The target chain ended in a phenylalanine, and its ring was a meeting point for side chains from the binder's first and second helices. That target was a ribosomal protein S18 acetylase RimI-like enzyme from Hymenobacteraceae, and the binder was a 93-residue minibinder. All structures and binding effects described here were computed, and none was measured in a laboratory.

Target sequence: MLTIRKADLGDLKAVKTIDQLLFGADSYPLFVLRQFYDITGEYLLVAEAGGEVVGYMLSHLDRQNKKGWLLSLGVLPAHRGKRIGEKLMAAAMVSMETQSATELYLTVHPDNAAGISIYTRLGFKVQEEIPDYYLDGSPRLLMSKRIPF

Starting binder: PTEEEKRLAEEIIRLMNRLKRLLFEYVRRYKEKIGDELNEEYLDIALAYFFIHFDALRMIDNNGGRETFERIKKKIEELEEEIEKAIREVDAL

Predicted starting complex, target first:
Amino acid sequence: MLTIRKADLGDLKAVKTIDQLLFGADSYPLFVLRQFYDITGEYLLVAEAGGEVVGYMLSHLDRQNKKGWLLSLGVLPAHRGKRIGEKLMAAAMVSMETQSATELYLTVHPDNAAGISIYTRLGFKVQEEIPDYYLDGSPRLLMSKRIPF
Amino acid sequence: PTEEEKRLAEEIIRLMNRLKRLLFEYVRRYKEKIGDELNEEYLDIALAYFFIHFDALRMIDNNGGRETFERIKKKIEELEEEIEKAIREVDAL
Repeated sequence: MLTIRKADLGDLKAVKTIDQLLFGADSYPLFVLRQFYDITGEYLLVAEAGGEVVGYMLSHLDRQNKKGWLLSLGVLPAHRGKRIGEKLMAAAMVSMETQSATELYLTVHPDNAAGISIYTRLGFKVQEEIPDYYLDGSPRLLMSKRIPF
Repeated sequence: PTEEEKRLAEEIIRLMNRLKRLLFEYVRRYKEKIGDELNEEYLDIALAYFFIHFDALRMIDNNGGRETFERIKKKIEELEEEIEKAIREVDAL
């Protein structure tokens, strides 16, 4: 049985483990995840299956400008093919829309065809390619989804 | 776009807003009766909503006609029925 819920403080080590497994040297340090947990509140989500955290979604709603950001998404490889990533995104997006977000944003590596396909089906469009988005020479596509609709 | 295409786009927007209102009612009642832990039925409904949203955006962007409009309208109505059933199930708790 899969559920999605707000992360508790005790979940952060599991989130770190998943982030590090998937992204290695590009993973967030634990103290950064703690800062996100404190700052973003309800927008750090975990997916739980059989009592185990198997995925997470880090996002943030800029309430003043009504713009949501989907910052990081991770799912354990053993749990892929079960639409957990899409479900994590949908949960965050519903929450942001109920809180009057007017536009949602994410970035994705241009070579990540699977991610781009998922984001497109969730209503995101490519807006721009940014050659050095993280100031490290790595390109990203900026994708956005307009709300309301 | 032709005048008909414009009217169909406006109508799809109205139908999507109606669907969104019903989704938000489900979300509110779910939180009241079940809480903040989202189950698979909730997640499936949320996904279906966003897939229909994508279809609606494509129709608007591509100046879709009557056939595309009717297909999307049917999907909206089917999801509305599913959400109404889910609301009744939550309310029975």

In the starting model, the binder's Ile13, Met16, His53, Ala56, Leu57 and Ile60 gathered around that terminal residue, Phe149. The binder's second helix also lay across the target's helices, while the loop before it ran beside the target strand containing Thr3 and Ile4. Each trial mutated the running best and was ranked against it.

The F24R variant looked like a worse binder than the running best in the prediction. Phe24, in the binder's first helix, had rested against target Glu97 and Thr98. Arginine traded that packing for a hydrogen bond to the Glu97 backbone and formed no salt bridge, which suggests that the ring's broad surface was worth more than a single polar link.

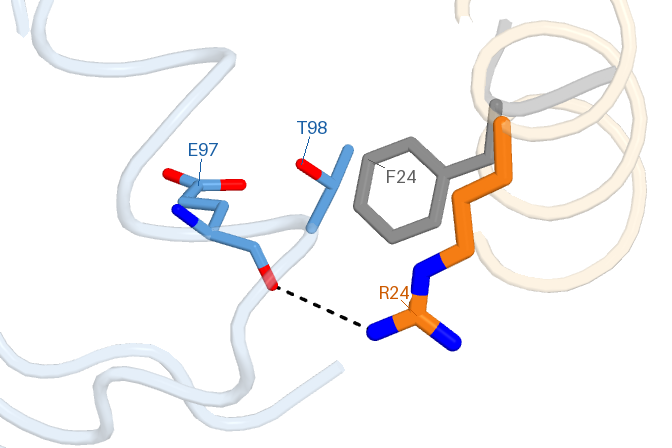
F24R beside target Glu97 and Thr98, with the old side chain in gray, the new one in orange and target residues in blue. Only one of the repeated predictions is pictured each time, with dashes for its possible hydrogen bonds; a bond that most other predictions lack is treated as absent in the text.

Here's what L43F+D44A did to this binder: it sharply lowered the predicted affinity. In the binder's second helix, Leu43 had nestled against target Ile4 and Lys87, and Asp44 had formed a salt bridge with the same lysine. The variant could not be placed on the target with confidence. Crowding by the larger ring and loss of the charge pair were both plausible causes, but the trial could not separate them.

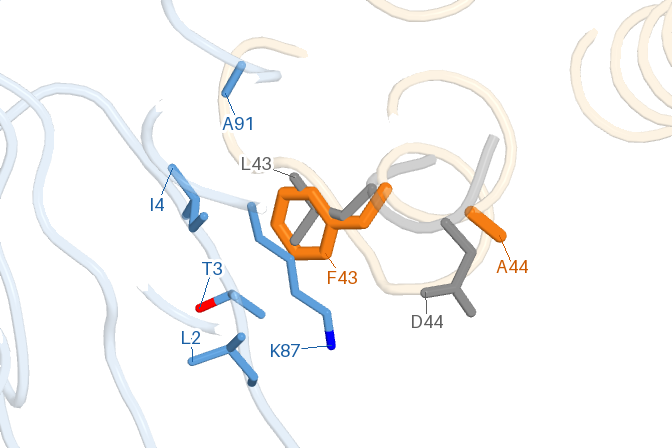
L43F+D44A with target Leu2, Thr3, Ile4, Lys87 and Ala91.

Relative to the running best, N39L made the modelled interaction neither stronger nor weaker. Asn39, in the binder's loop, had only grazed target Leu2, whereas leucine settled against target Thr3. Next door, binder Glu40 lost its packing and hydrogen bond with Leu2, so the gain and loss may have cancelled.

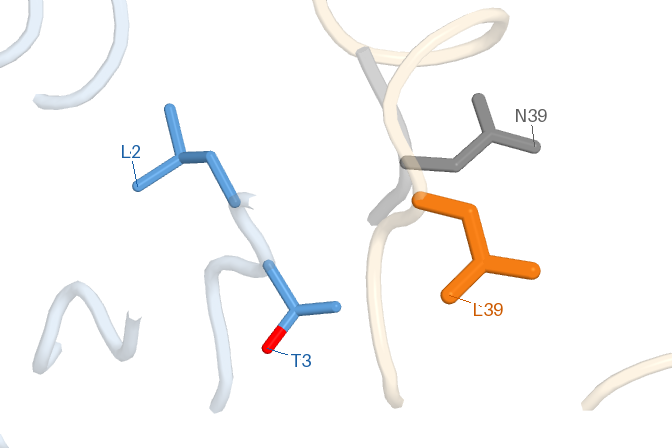
N39L next to target Leu2 and Thr3.

In the L57A variant, binding was predicted to be about as strong as in the running best. Shortening this second-helix side chain removed most of its contact with target Phe149, while binder Ala46 and Tyr49 picked up contacts with target Ala90 and Met93, respectively. Perhaps the ring had enough other neighbors to spare one. The starting design remained the running best.

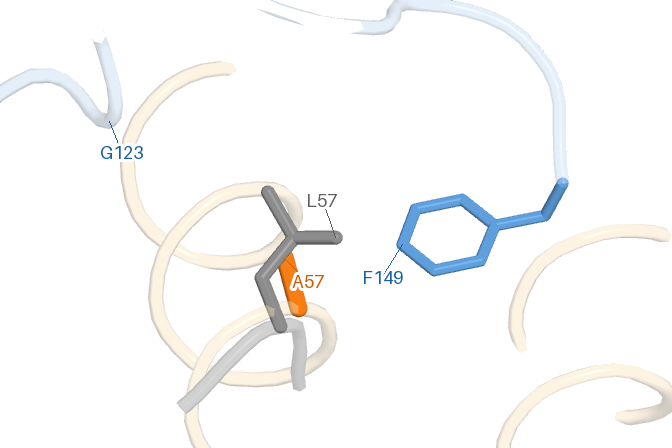
L57A with target Gly123 and Phe149.

The K20R+R58N variant looked like a better binder in the prediction, and both mutations were carried forward. Lys20, in the binder's first helix, had merely brushed target Glu97 and Phe149. Arginine, with its longer reach and broad charged tip, lay against Glu97 and formed a salt bridge with it. Binder position 58 had no consistent target contact before or after, though nearby Leu57 and Asp61 both engaged target Arg146. The Glu97 bridge was a tempting explanation, but neither mutation was tested alone.

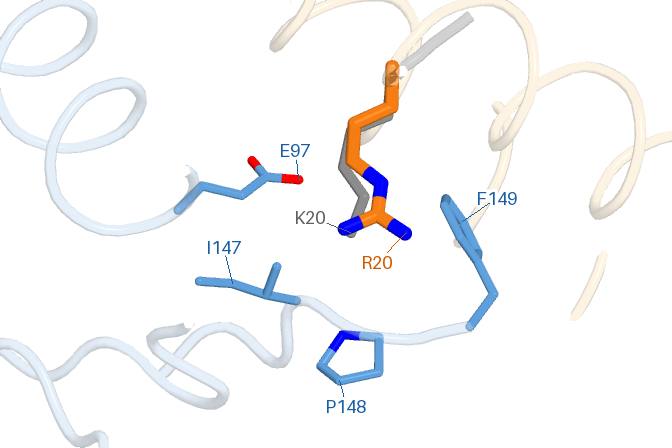
K20R with target Glu97, Ile147, Pro148 and Phe149.

What H53F did was leave the predicted affinity about where it was. His53, in the binder's second helix, had hydrogen-bonded to target Lys145 and the backbone of Ile147 while touching Ile147 and Phe149. Phenylalanine could not make those bonds but leaned on each of those residues, and binder Asn17 and Arg20 gained contact with Phe149. Extra packing apparently made up for the lost polar links.

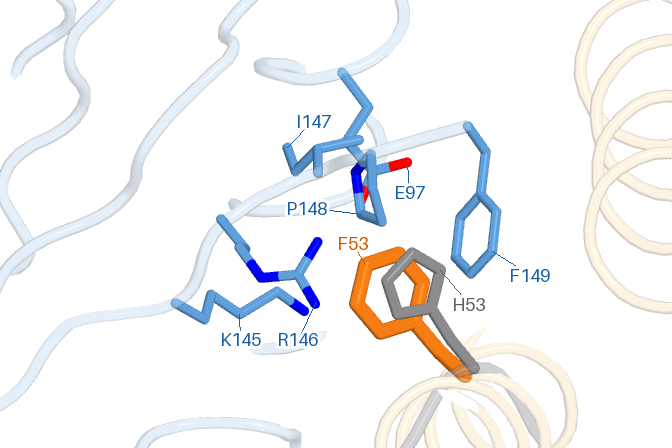
H53F among target Glu97, Lys145, Ile147 and Phe149.

Relative to the running best, D44T+L47G weakened the modelled interaction. Threonine gave up binder Asp44's salt bridge to target Lys87. Glycine removed binder Leu47's contact with target Glu86, leaving only a faint touch on Ala90, and its flexibility may also have loosened the helix. Asp44 had now been replaced in two losing variants, which hinted that its charge mattered, although another mutation accompanied it each time.

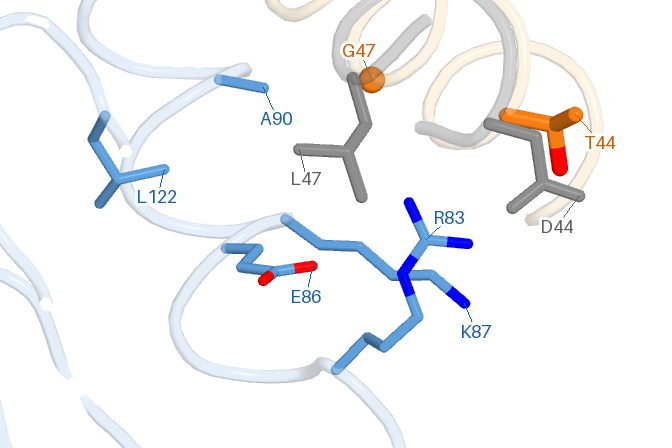
D44T+L47G with target Arg83, Glu86, Lys87 and Ala90.

In the F54G variant, predicted binding was far stronger than in the running best. Phe54, in the binder's second helix, had pressed against target Arg121 and Gly123, where a helix gives way to a loop. Glycine hardly reached that stretch, and although binder Phe51 gained contact with target Glu86, several other contacts disappeared. The contacts alone did not explain so large a gain. One possibility is that the bulky ring had kept the helix from seating comfortably. F54G was carried forward.

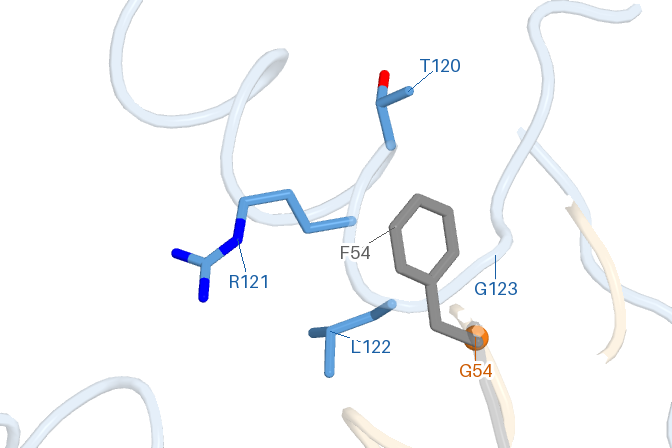
F54G facing target Thr120, Arg121, Leu122 and Gly123.

The G54A variant looked like neither a better nor a worse binder in the model. The added methyl group met target Leu122, while binder Phe51 lost its contact with target Glu86. Alanine usually suits a helix better than glycine, yet the two tied, suggesting that small size was what counted here. Glycine stayed.

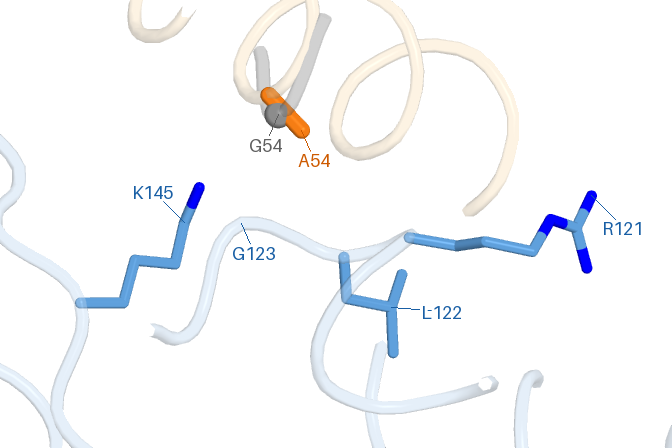
G54A with target Arg121, Leu122, Gly123 and Lys145.

Here's what F50V did: it raised the predicted affinity. Phe50, in the binder's second helix, had spread across target Ala90, Met93, Val94 and Glu97. Valine kept Ala90 and Met93 and added target Leu122. Elsewhere, binder Leu23, Val27 and Ala46 came into contact with target Val94, Thr98 and Ala90, respectively. A compact hydrophobic side chain may have let both binder helices settle more snugly. The mutation joined the running best.

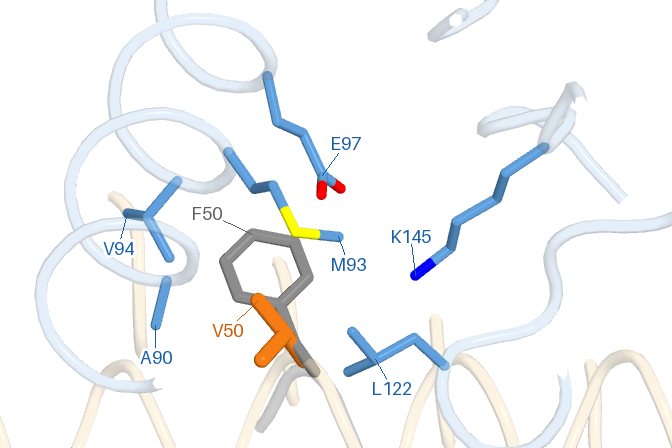
F50V among target Ala90, Met93, Val94, Glu97 and Leu122.

Relative to the running best, H53E left the computed interaction about equally strong. Glutamate replaced the binder histidine's hydrogen bonds with a salt bridge to target Lys145 and stayed in touch with Phe149. It also put a negative charge near target Glu97, a repulsion that may have offset the new pairing.

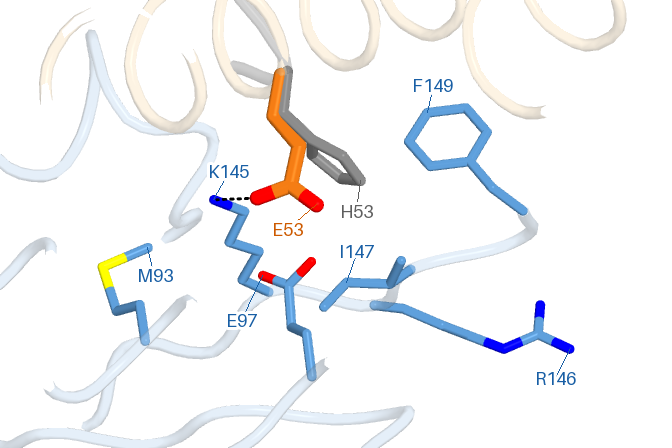
H53E with target Glu97, Lys145, Ile147 and Phe149.

In the G54A+N58D variant, the hold on the target was predicted to match that of the running best. Alanine again reached target Leu122, while binder Val50 lost touch with it. In the running best, binder Asn58 had come to hydrogen-bond with the backbone of target Thr120, whereas aspartate, whose side chain lacks a hydrogen bond donor, found no lasting partner. Together these exchanges made little difference.

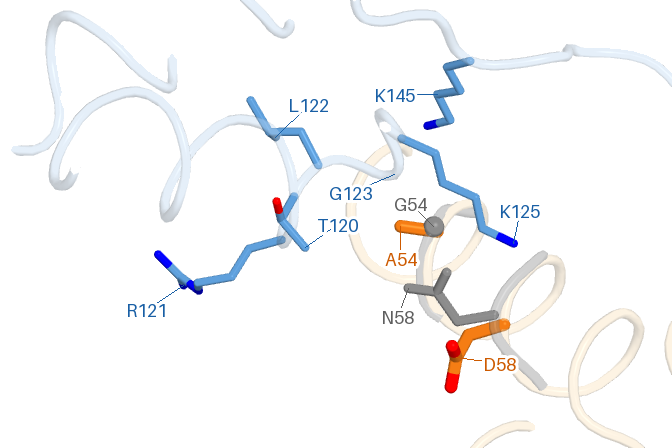
G54A+N58D with target Thr120, Leu122, Gly123 and Lys125.

The L47K variant looked no better and no worse as a binder in the prediction. Binder Leu47 had lain against target Arg83, Glu86, Lys87 and Ala90, a largely charged patch. Lysine made a salt bridge with Glu86, but it covered less of the patch and sat near the positive Arg83. The attraction probably just paid for those costs.

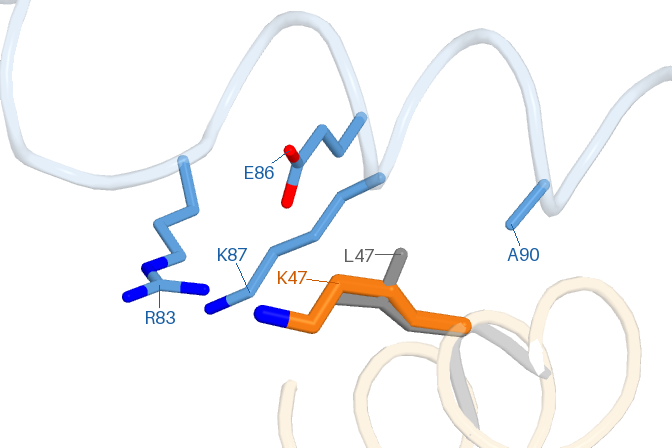
L47K facing target Arg83, Glu86, Lys87 and Ala90.

As for L38F+L47A, it kept the predicted affinity essentially unchanged. In the binder's loop, Phe38 preserved leucine's packing and backbone-to-backbone hydrogen bond with target Ile4, and extended to target Ala91. Binder Ala47 only skimmed target Arg83 and Ala90. Either a gain at one position balanced a loss at the other, or neither mattered much.

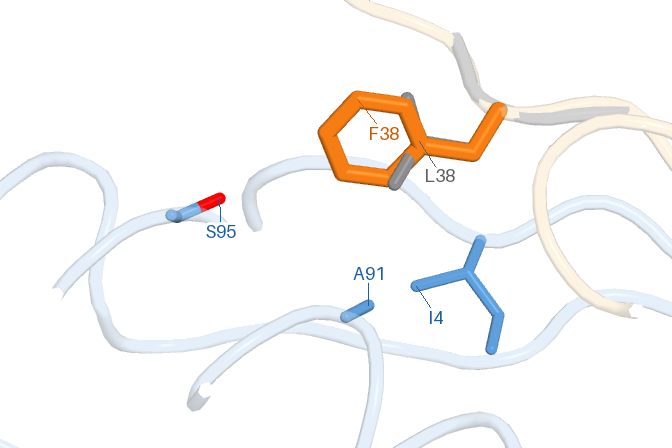
L38F beside target Ile4, Ala91 and Ser95.

Relative to the running best, A46L neither strengthened nor weakened the modelled interaction. Leucine at this second-helix position touched target Ala90 and Val94, just as alanine had. Binder Tyr49 gained contact with Val94, but binder Leu23, Val27 and Leu43 each lost a target contact. The added bulk seemed to redistribute the packing without improving it.

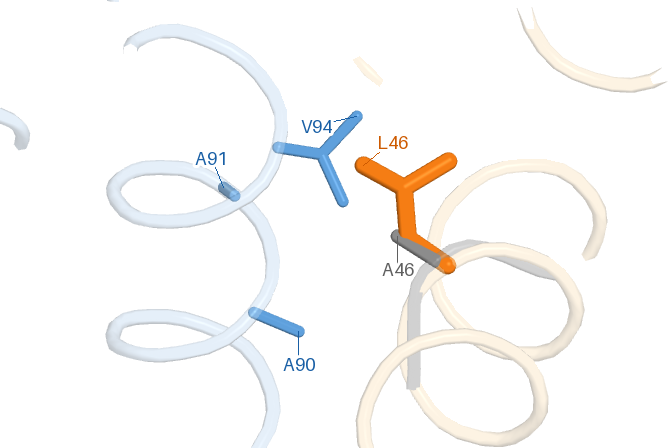
A46L with target Ala90, Ala91 and Val94.

In the I13L variant, computed binding was about as strong as in the running best. Both side chains reached from the binder's first helix to target Phe149, though binder Ala46 slipped away from target Val94. The two residues are alike in size and greasiness, and the ring appeared indifferent to their branching.

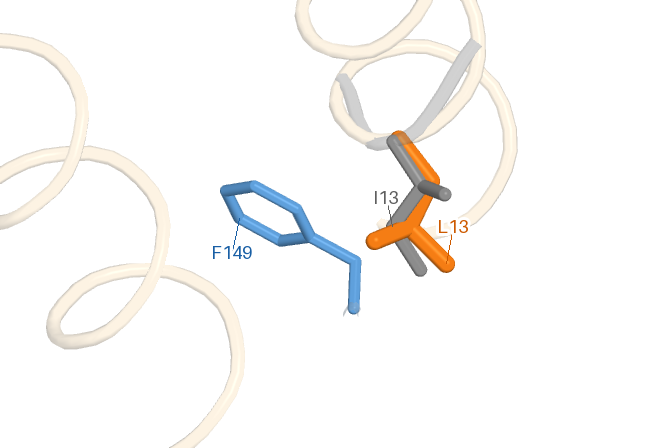
I13L next to target Phe149.

The D61E variant looked like an equal of the running best in predicted binding. Asp61, in the binder's second helix, had formed salt bridges with target Lys125 and Arg146. The longer glutamate kept only the Lys125 bridge, and far away binder Glu37 gained contact with target Arg5. An acid of either length seemed to serve.

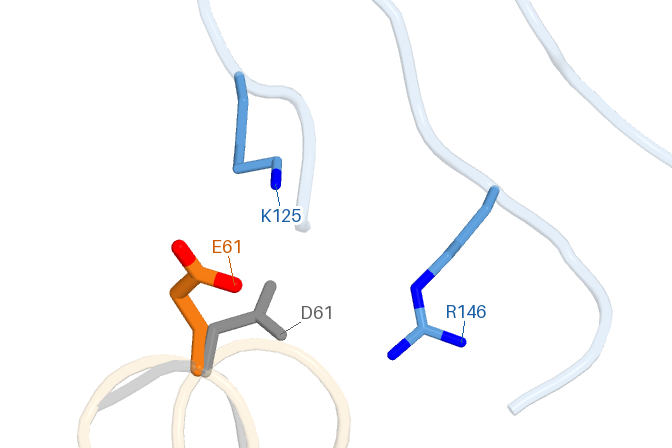
D61E with target Lys125 and Arg146.

The best design overall was K20R+F50V+F54G+R58N. It ranked far above the start in predicted binding, and its interface was modelled with confidence.

Final binder: PTEEEKRLAEEIIRLMNRLRRLLFEYVRRYKEKIGDELNEEYLDIALAYVFIHGDALNMIDNNGGRETFERIKKKIEELEEEIEKAIREVDAL

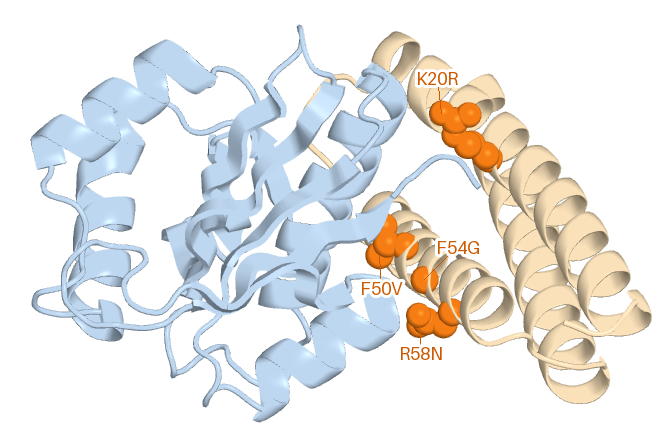
The final complex, with the target in pale blue, the binder in pale orange and the side chains that differ from the start as orange spheres.

For this target, the predictions favored a binder with modest side chains where its second helix crossed the target's helices. The clearest preferences were glycine or alanine at binder position 54, opposite target Arg121 to Gly123, and valine at binder position 50, against target Ala90, Met93 and Leu122. Larger hydrophobic residues had their place around that center: binder Phe24 on target Glu97 and Thr98, binder Leu38 and Leu43 on target Ile4, and a nonpolar cluster around target Phe149 that tolerated some variation.

The favored design also paired its charges, with binder Arg20 meeting target Glu97, binder Glu40 and Asp44 meeting target Lys87, and an acid at binder position 61 meeting target Lys125, though no trial isolated the worth of those bridges. Binder positions 47 and 53 accepted quite different chemistry, but a new salt bridge beside a like charge brought no predicted gain at either. The choices to avoid, by these predictions, were arginine at binder position 24, the paired mutations that removed Asp44 along with Leu43 or Leu47, and a bulky phenylalanine at position 50 or, above all, 54.